Side-chain requirements for a nanobody against the PpiC domain of Burkholderia thailandensis SurA

A binder to this site on the PpiC domain of the chaperone SurA from Burkholderia thailandensis must cover nonpolar side chains that lie among charged residues and exposed backbone. Burying the nonpolar surface is generally favorable, but polar groups that lose their water in the process need new partners. All structures and binding effects described here are computed, and none is measured.

Target sequence: IVQTHVRHILLRVGEGKSESQARQQLIDIRRQIEAGGDFEKFARTYSQDGSASQGGDLGWISPGETVPEFERAMNALQDGQVSNPVRTEYGYHLIQVLG

Starting nanobody: QVQLQESGGGLVQPGGSLRLSCAASGFTFSDYFMSWVRQAPGEGREWVSDINWNGAITFYADSVKGRFTIARDNVKNTLYLLMDSLKSDDTAVYYCAREEPGGFVRKRPKYHWGQGTQVTVSS

Structure prediction before any mutation:
Amino acid sequence: IVQTHVRHILLRVGEGKSESQARQQLIDIRRQIEAGGDFEKFARTYSQDGSASQGGDLGWISPGETVPEFERAMNALQDGQVSNPVRTEYGYHLIQVLG
Amino acid sequence: QVQLQESGGGLVQPGGSLRLSCAASGFTFSDYFMSWVRQAPGEGREWVSDINWNGAITFYADSVKGRFTIARDNVKNTLYLLMDSLKSDDTAVYYCAREEPGGFVRKRPKYHWGQGTQVTVSS
């Protein structure tokens, strides 16, 4: 079984935040990370998933463990690459593969 | 071992208020998102509210917005739910739950559950 080491930042939608607001905020965060910003700090500050306190780190993820949209995006990333915003049933995710 | 013990439930009249507490032990409370989930008689579990690890961000189900307030005290390792303007529809067993990391990326959220406390809203 091939596992992927991954971290993410989630902004949930449907709790007073529009789809476009969540997606735009992640676009802005992605730009800052690509300009040298600290993914872990952004995750601690903004992420609305329980992994936020660990810098968004999900550990090593097995096939079939995550919702399909997340898995598809994660599998398309190269090591170190940060995704564009990815829509799931929970909201929008910024995903980074670490290994 | 992880332990979550709810208290503060009871019988209350419609329009009344109640404060639930959840004492947490066996883990680093301040590292985790926490939730309240309720189960009415004959129903499945219904999510009520979440709070992030440091208390800065809260979420509420539409059915309780404006009436319930979730809070946490990371010094006392205690989660709270302040319930105002209670209705008969709020009658349920209320569970404190620790969210496992990655709960909102996995196919379904994983929780560690408390024992539950009964809230009955009746005239």

Numbering is sequential along each chain and follows no antibody scheme. In the starting model, the binder's CDR1 and CDR2 lie mainly against target residues Q48 to S53, with CDR2 also reaching R12 and E15. CDR3 spans target D49, a largely nonpolar patch including L10, L58 and F70, and the stretch from G64 to V67. Each design is made from the running best, which is initially the starting nanobody.

With F to I at position 104, the predicted hold of the binder on the target loosens greatly. The CDR3 phenylalanine rests against target L10, R12 and Y90 while its backbone hydrogen-bonds to D49, whereas the mutant cannot be placed reliably. Isoleucine is shorter and branches next to the backbone, so it may fail to span this surface.

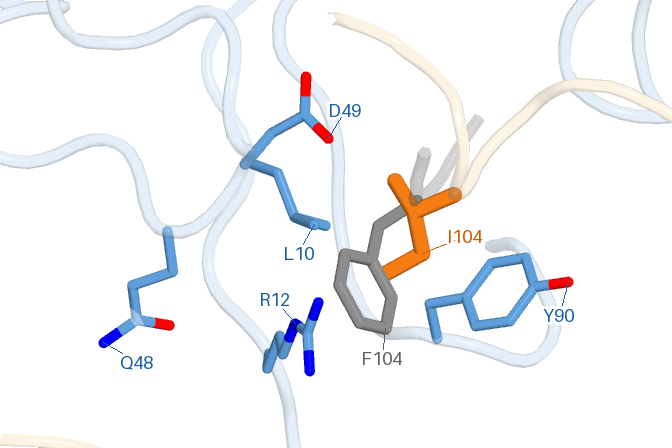
F to I at position 104, with the old side chain in gray, the new one in orange and target L10, R12, Q48, D49 and Y90 in blue. In every panel, a dashed line is a polar contact in that particular model; some don't hold up in repeat predictions, and the text doesn't count them.

With F to W at position 33 and F to L at position 104, computed binding comes out far weaker than for the running best. Binder F33, in CDR1, covers target Q48, D49, G50 and A52. A larger ring could crowd that stretch, and leucine could fall short of the surface that binder F104 reaches. No dependable binding geometry emerges, and the two effects cannot be separated.

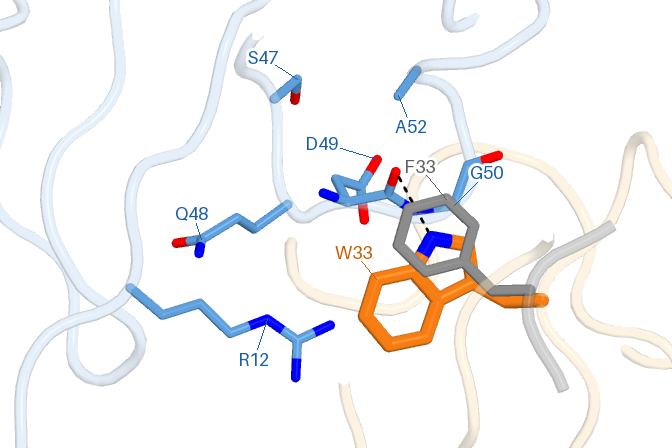
F to W at position 33, beside target Q48, D49, G50 and A52.

Predicted affinity for the target after W to Y at position 53 is improved. The CDR2 tryptophan touches target A52 and S53. Tyrosine keeps both contacts, adds packing against R44 and hydrogen-bonds to the R44 backbone, which suggests that its narrower, hydroxyl-tipped ring fits these helical residues better. This design becomes the running best.

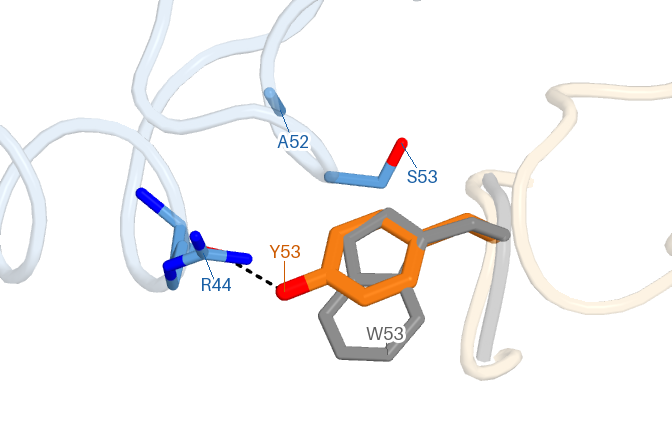
W to Y at position 53, beside target R44, A52 and S53.

The mutation P to E at position 101 amounts to a large predicted setback. The CDR3 proline sits against target S51, while glutamate only grazes Q54. Proline restricts backbone rotation, so its replacement may loosen the loop as well as remove a compact contact.

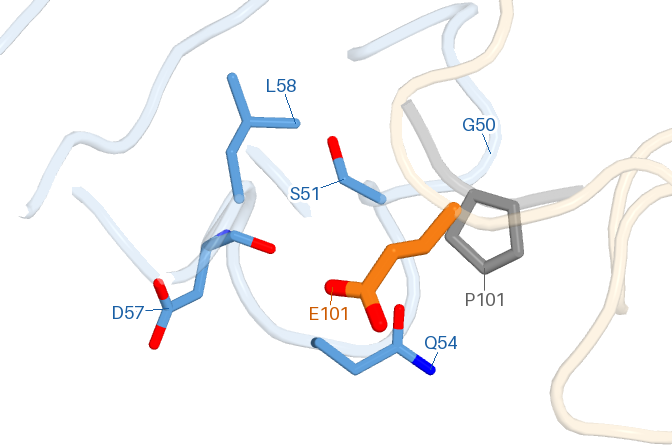
P to E at position 101, with target G50, S51, Q54, D57 and L58.

In comparison to the running best, the binder carrying D to K at position 50 shows a loss of predicted affinity. The CDR2 aspartate forms a salt bridge with target R12, and lysine finds no lasting partner on the target. Loss of this charge pairing is the likely cause, since a positive side chain cannot complement arginine.

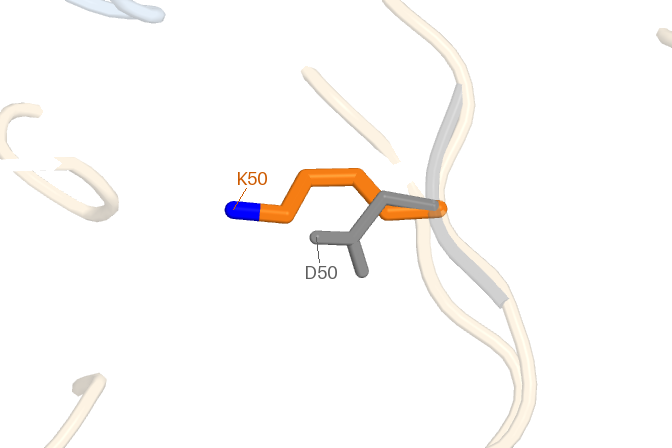
D to K at position 50, with the old binder laid onto the new pose and no target residue near enough to be drawn.

When Y to D at position 53 and G to H at position 102 are put into the binder, modelled affinity falls. Aspartate retains only a marginal contact with target R44, giving up the tyrosine's packing and hydrogen bond. In CDR3, histidine leans on target L58 and bonds to the D57 backbone, where glycine makes only light contact. The binder shifts and picks up contacts with target Q54, G64 and T66, but these additions apparently do not offset the losses.

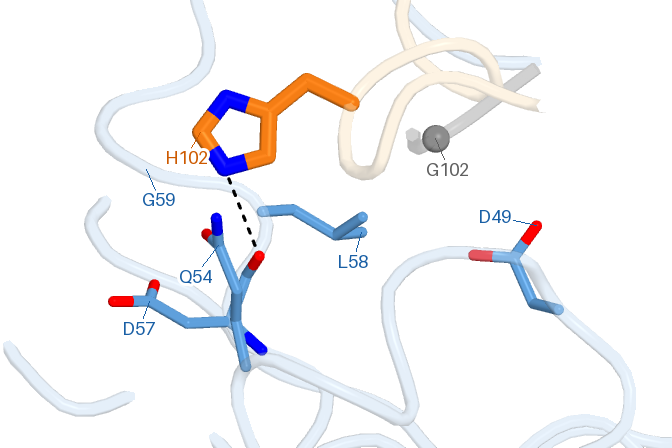
G to H at position 102, with target D49, Q54, D57, L58 and G59.

With F to N at position 104 and V to W at position 105, the computed hold on the target loosens sharply. Binder V105 nestles among target H8, L58, T66 and F70 and pairs its backbone with that of V67. Tryptophan may be too bulky for this space, and asparagine offers less packing surface than phenylalanine. The model gives no trustworthy placement against which to check either idea.

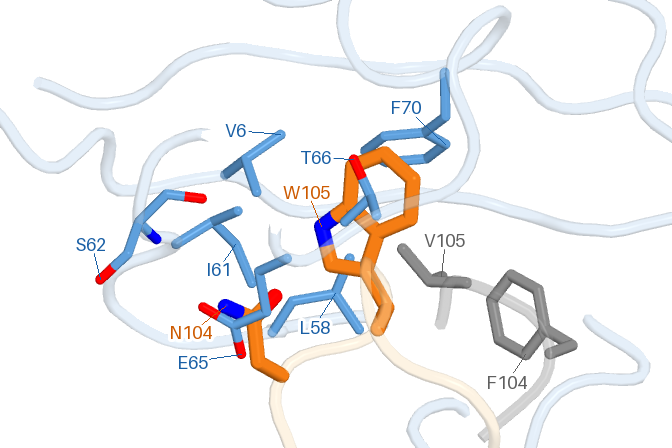
V to W at position 105 and F to N at position 104, with the variant laid onto the earlier design's pose near target L58, I61, T66 and F70.

With F to D at position 33 and Y to W at position 53, predicted binding comes out weaker than for the running best. Of the target residues covered by binder F33, aspartate keeps only G50. The restored tryptophan here bonds to the target R44 backbone and touches R44 and S53, but misses A52, so that hydrogen bond is not unique to tyrosine. A salt bridge from binder framework residue K65 to target E15 also disappears. Either mutation could contribute.

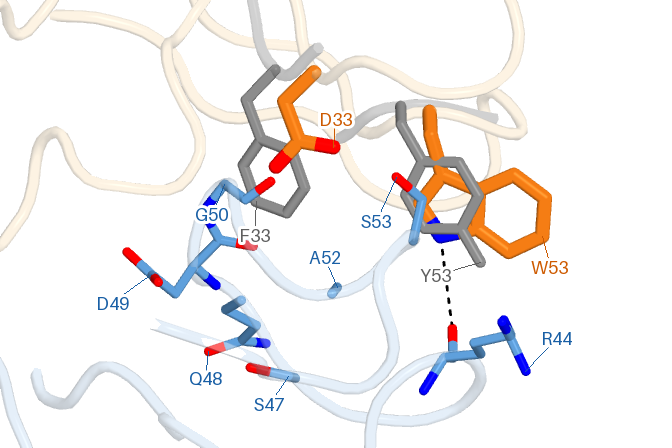
F to D at position 33 and Y to W at position 53, with target R44, Q48, G50, A52 and S53.

Computed affinity after Y to T at position 53 and F to V at position 104 is greatly reduced. Both mutations replace a ring with a small branched side chain, and the binder's position becomes uncertain. Less coverage around target A52 and S53 on one side, and L10 and Y90 on the other, is a plausible reason.

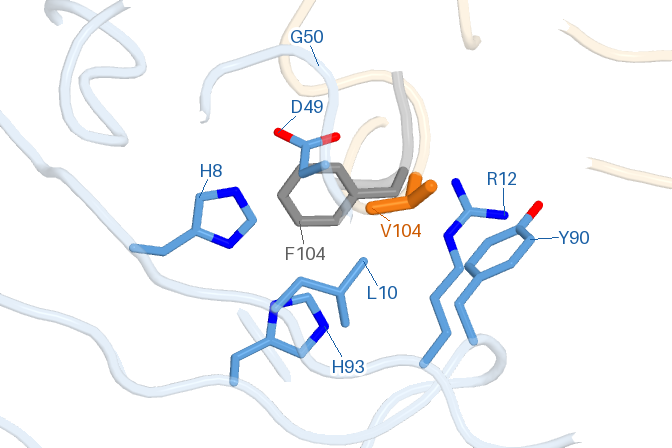
F to V at position 104, with target H8, L10, R12, D49 and Y90.

Taken together, Y to S at position 53 and F to L at position 59 are a large predicted setback. Binder F59, in CDR2, lies against target R12 and Q48, whose flat end groups can suit an aromatic face. Leucine has no such face, and serine lacks tyrosine's reach toward target R44. These explanations remain tentative because no well-defined complex is obtained.

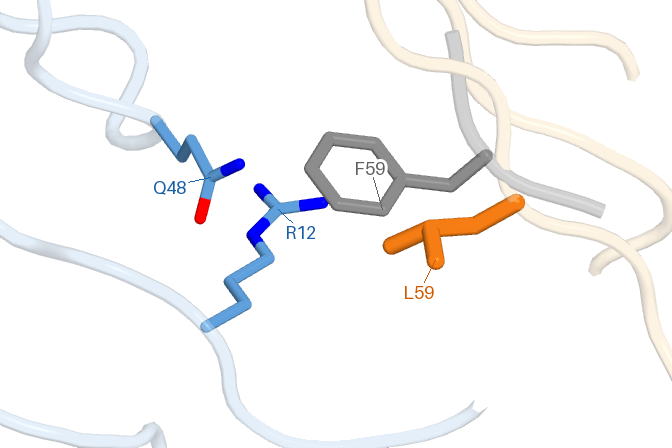
F to L at position 59, beside target R12 and Q48.

Relative to the running best, the binder carrying F to E at position 33 and R to L at position 106 shows a loss of modelled affinity. Glutamate keeps only the contact with target A52. In CDR3, leucine trades a salt bridge to target E65 and a backbone hydrogen bond to Y90 for packing against I61, E65 and T66. CDR2 gains contacts with target K17, T45 and Q48, but binder Y53 loses its bond to R44 and its contact with A52, and binder F59 leaves R12. With changes so widespread, neither mutation can be singled out.

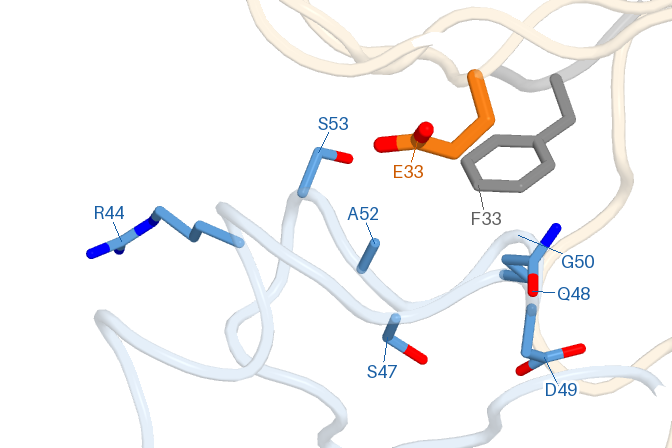
F to E at position 33, with target Q48, D49, G50 and A52.

When R to S at position 106 is put into the binder, predicted affinity rises. The backbone hydrogen bond to target Y90 persists and the salt bridge with E65 is lost, so the contacts alone do not explain the gain. One possibility is that ordering and desolvating the long arginine costs more than its charge pair returns. This design, carrying Y53 and S106, becomes the running best.

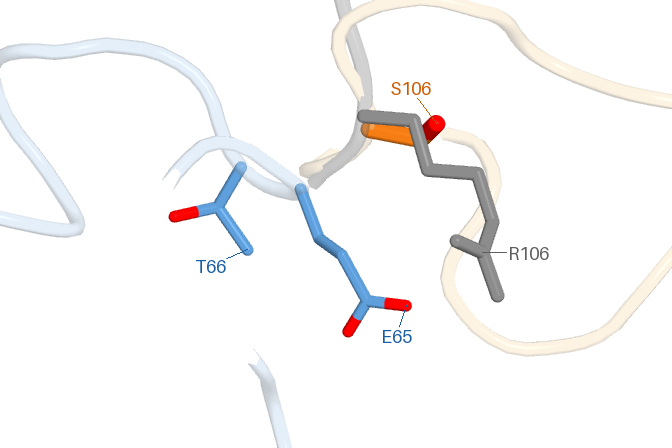
R to S at position 106, beside target E65 and T66.

With D to S at position 31 and S to G at position 106, the modelled hold on the target loosens greatly. Position 31, in CDR1, keeps its backbone hydrogen bond to target S53, whereas glycine loses the bond to Y90 and only brushes its surroundings. Binder G103 and F104 lose contacts with target D49, and binder F59 leaves R12, although new salt bridges form to target R12 and E65. Glycine may make CDR3 too flexible, but its effect is not isolated.

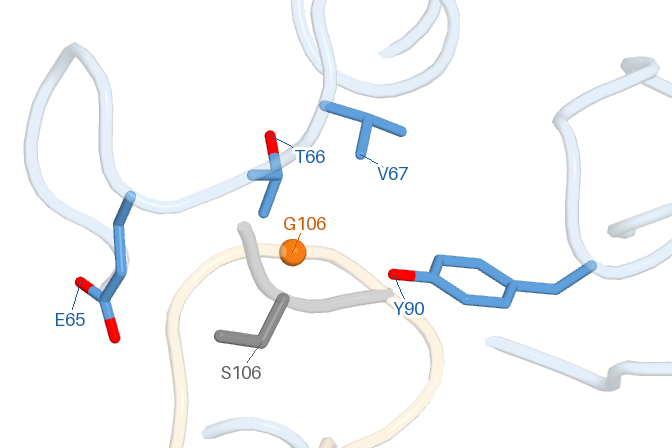
S to G at position 106, with target E65, T66, V67 and Y90.

With Y to H at position 53, computed binding comes out far weaker than for the running best. Histidine still touches target S53 but loses A52 and the hydrogen bond to the R44 backbone. An aromatic ring alone therefore seems insufficient, probably because this smaller one cannot bridge those residues.

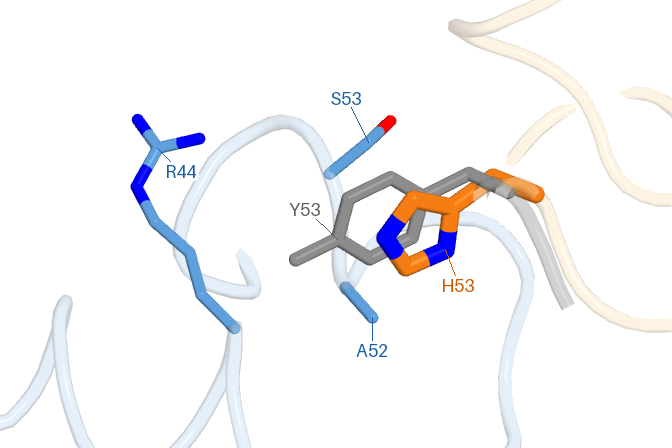
Y to H at position 53, beside target R44, A52 and S53.

Predicted affinity after K to N at position 107 is sharply reduced. The CDR3 lysine runs along target G64, T66 and V67 and pairs its backbone with that of E65, while asparagine scarcely reaches E65. The binder shifts, its G102 and G103 lose their bonds to target D49, and its F104 moves from target L10 to H8 and L58. Lysine's long carbon chain may thus help keep the whole loop in register.

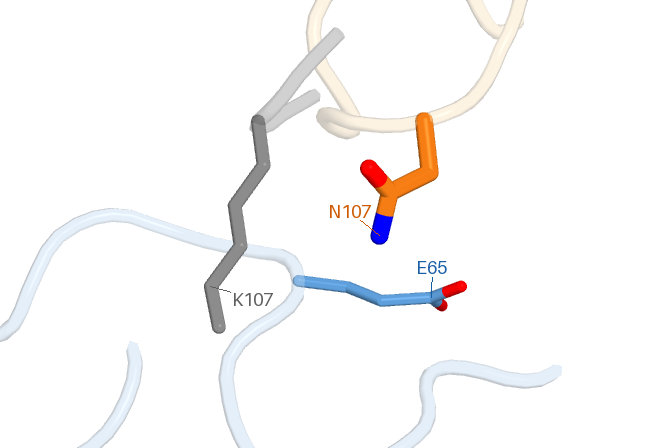
K to N at position 107 near target E65, with the old binder laid onto the new pose.

The pair F to Q at position 59 and P to K at position 101 amounts to a predicted setback. Glutamine makes only faint contact with target R12 and Q48, where the ring had packed. Lysine exchanges proline's contact with target S51 for G50 and Q54, hydrogen-bonding to the latter, and binder E99 gains a salt bridge to target R12. The new polar contacts apparently fail to repay the loss of the ring, the proline or both.

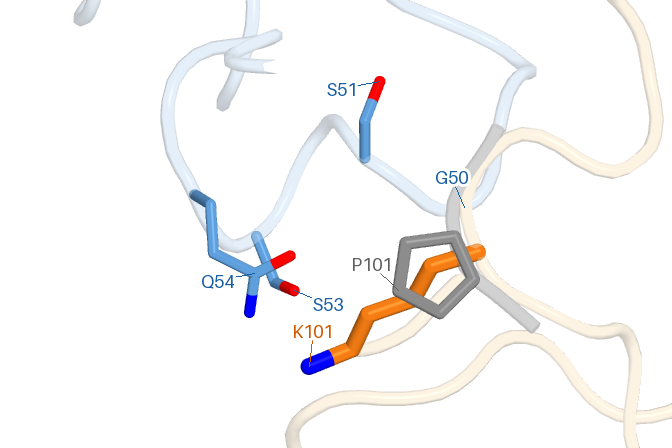
P to K at position 101, with target G50, S51, S53 and Q54.

In comparison to the running best, the binder carrying F to Y at position 33 shows a large loss of computed affinity. Only a hydroxyl is added, yet the binder no longer settles into a credible orientation. Phenylalanine lies against target Q48, D49, G50 and A52, which may leave neither room nor a hydrogen-bonding partner for a polar tip.

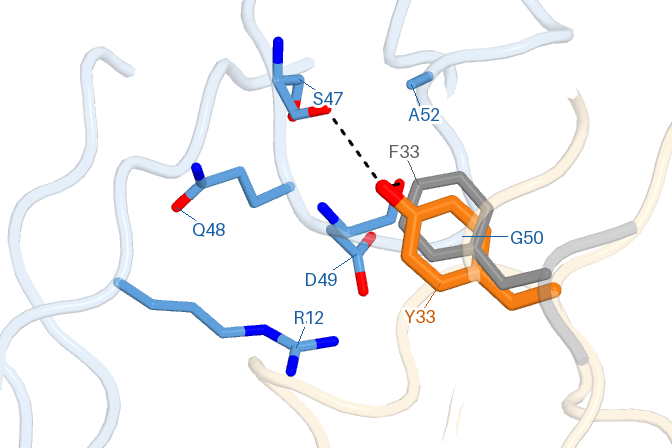
F to Y at position 33, beside target Q48, D49, G50 and A52.

When V to I at position 105 is put into the binder, predicted affinity falls. Isoleucine keeps target L58, F70 and the backbone pairing with V67, but loses H8, T66 and H93. Neighboring binder residues lose backbone bonds to target D49 and Y90, while binder R108 and K110 gain polar contacts with E65 and Y90, respectively. The extra carbon may prevent the loop from seating fully.

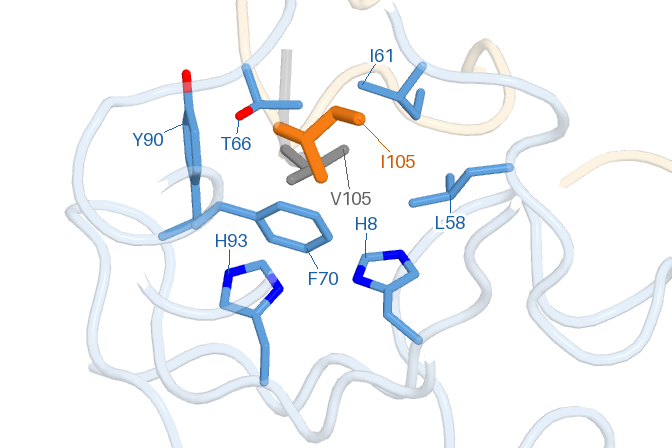
V to I at position 105, with target H8, L58, T66, F70 and H93.

With G to S at position 103 and F to R at position 104, the predicted hold on the target tightens. Both positions retain their backbone hydrogen bonds to target D49, and arginine covers L10, R12, D49 and Y90 as phenylalanine does. Its length and flat guanidinium group may supply a reach that isoleucine, leucine, valine and asparagine lack, while serine may steady the loop. Binder F59 also gains contact with target E15. However, binder R104 now sits near target R12 and binder E99 near target D49, both like-charge pairings, so the contacts explain the gain only in part. Neither mutation can be credited alone, and both are carried forward.

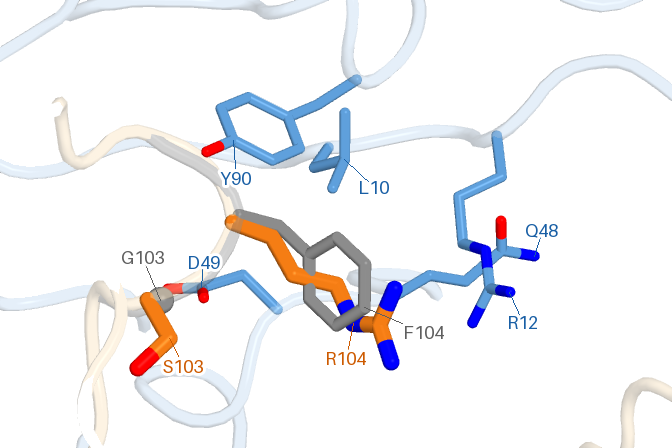
F to R at position 104 and G to S at position 103, with target L10, R12, Q48, D49 and Y90.

The best design overall combines W to Y at position 53, G to S at position 103, F to R at position 104 and R to S at position 106. It is predicted to bind far better than the starting nanobody, and its interface is modelled with confidence.

Final nanobody: QVQLQESGGGLVQPGGSLRLSCAASGFTFSDYFMSWVRQAPGEGREWVSDINYNGAITFYADSVKGRFTIARDNVKNTLYLLMDSLKSDDTAVYYCAREEPGSRVSKRPKYHWGQGTQVTVSS

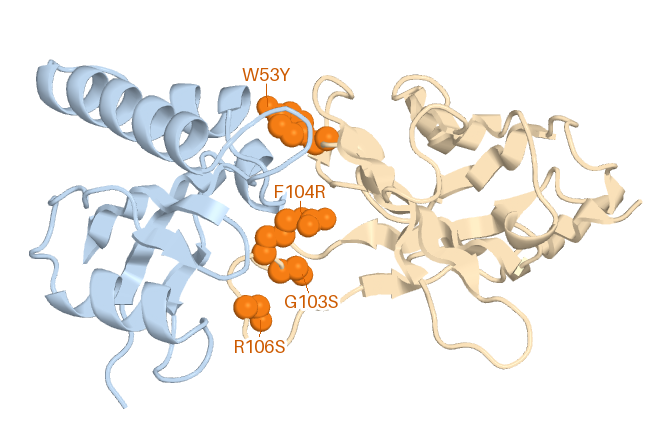
The whole final complex, with the target in pale blue, the binder in pale orange and the side chains that differ from the start as orange spheres.

The predictions favor a CDR3 whose backbone hydrogen-bonds to target D49, E65, V67 and Y90, with side chains that preserve this arrangement. In the binder, that means proline at 101, glycine at 102, a compact valine at 105 for the patch around target L58 and F70, serine at 106 and a long lysine at 107. Position 104 appears to need an extended side chain with a flat end, either phenylalanine or, in the best design, arginine accompanied by serine at 103. Outside CDR3, the favored binder has phenylalanine at 33 over target Q48 to A52, tyrosine at 53 reaching target R44, and aspartate at 50 and phenylalanine at 59 engaging target R12. The evidence for positions 59, 102 and 103 comes only from paired mutations.

The predictions disfavor added bulk or polarity at binder position 33, a positive charge at 50, shorter side chains at 53, 104 and 107, and enlargement at 105. They also favor keeping the existing packing and backbone bonds over adding salt bridges, since several designs that gain a charge pair fare worse and one that gives up a charge pair fares better.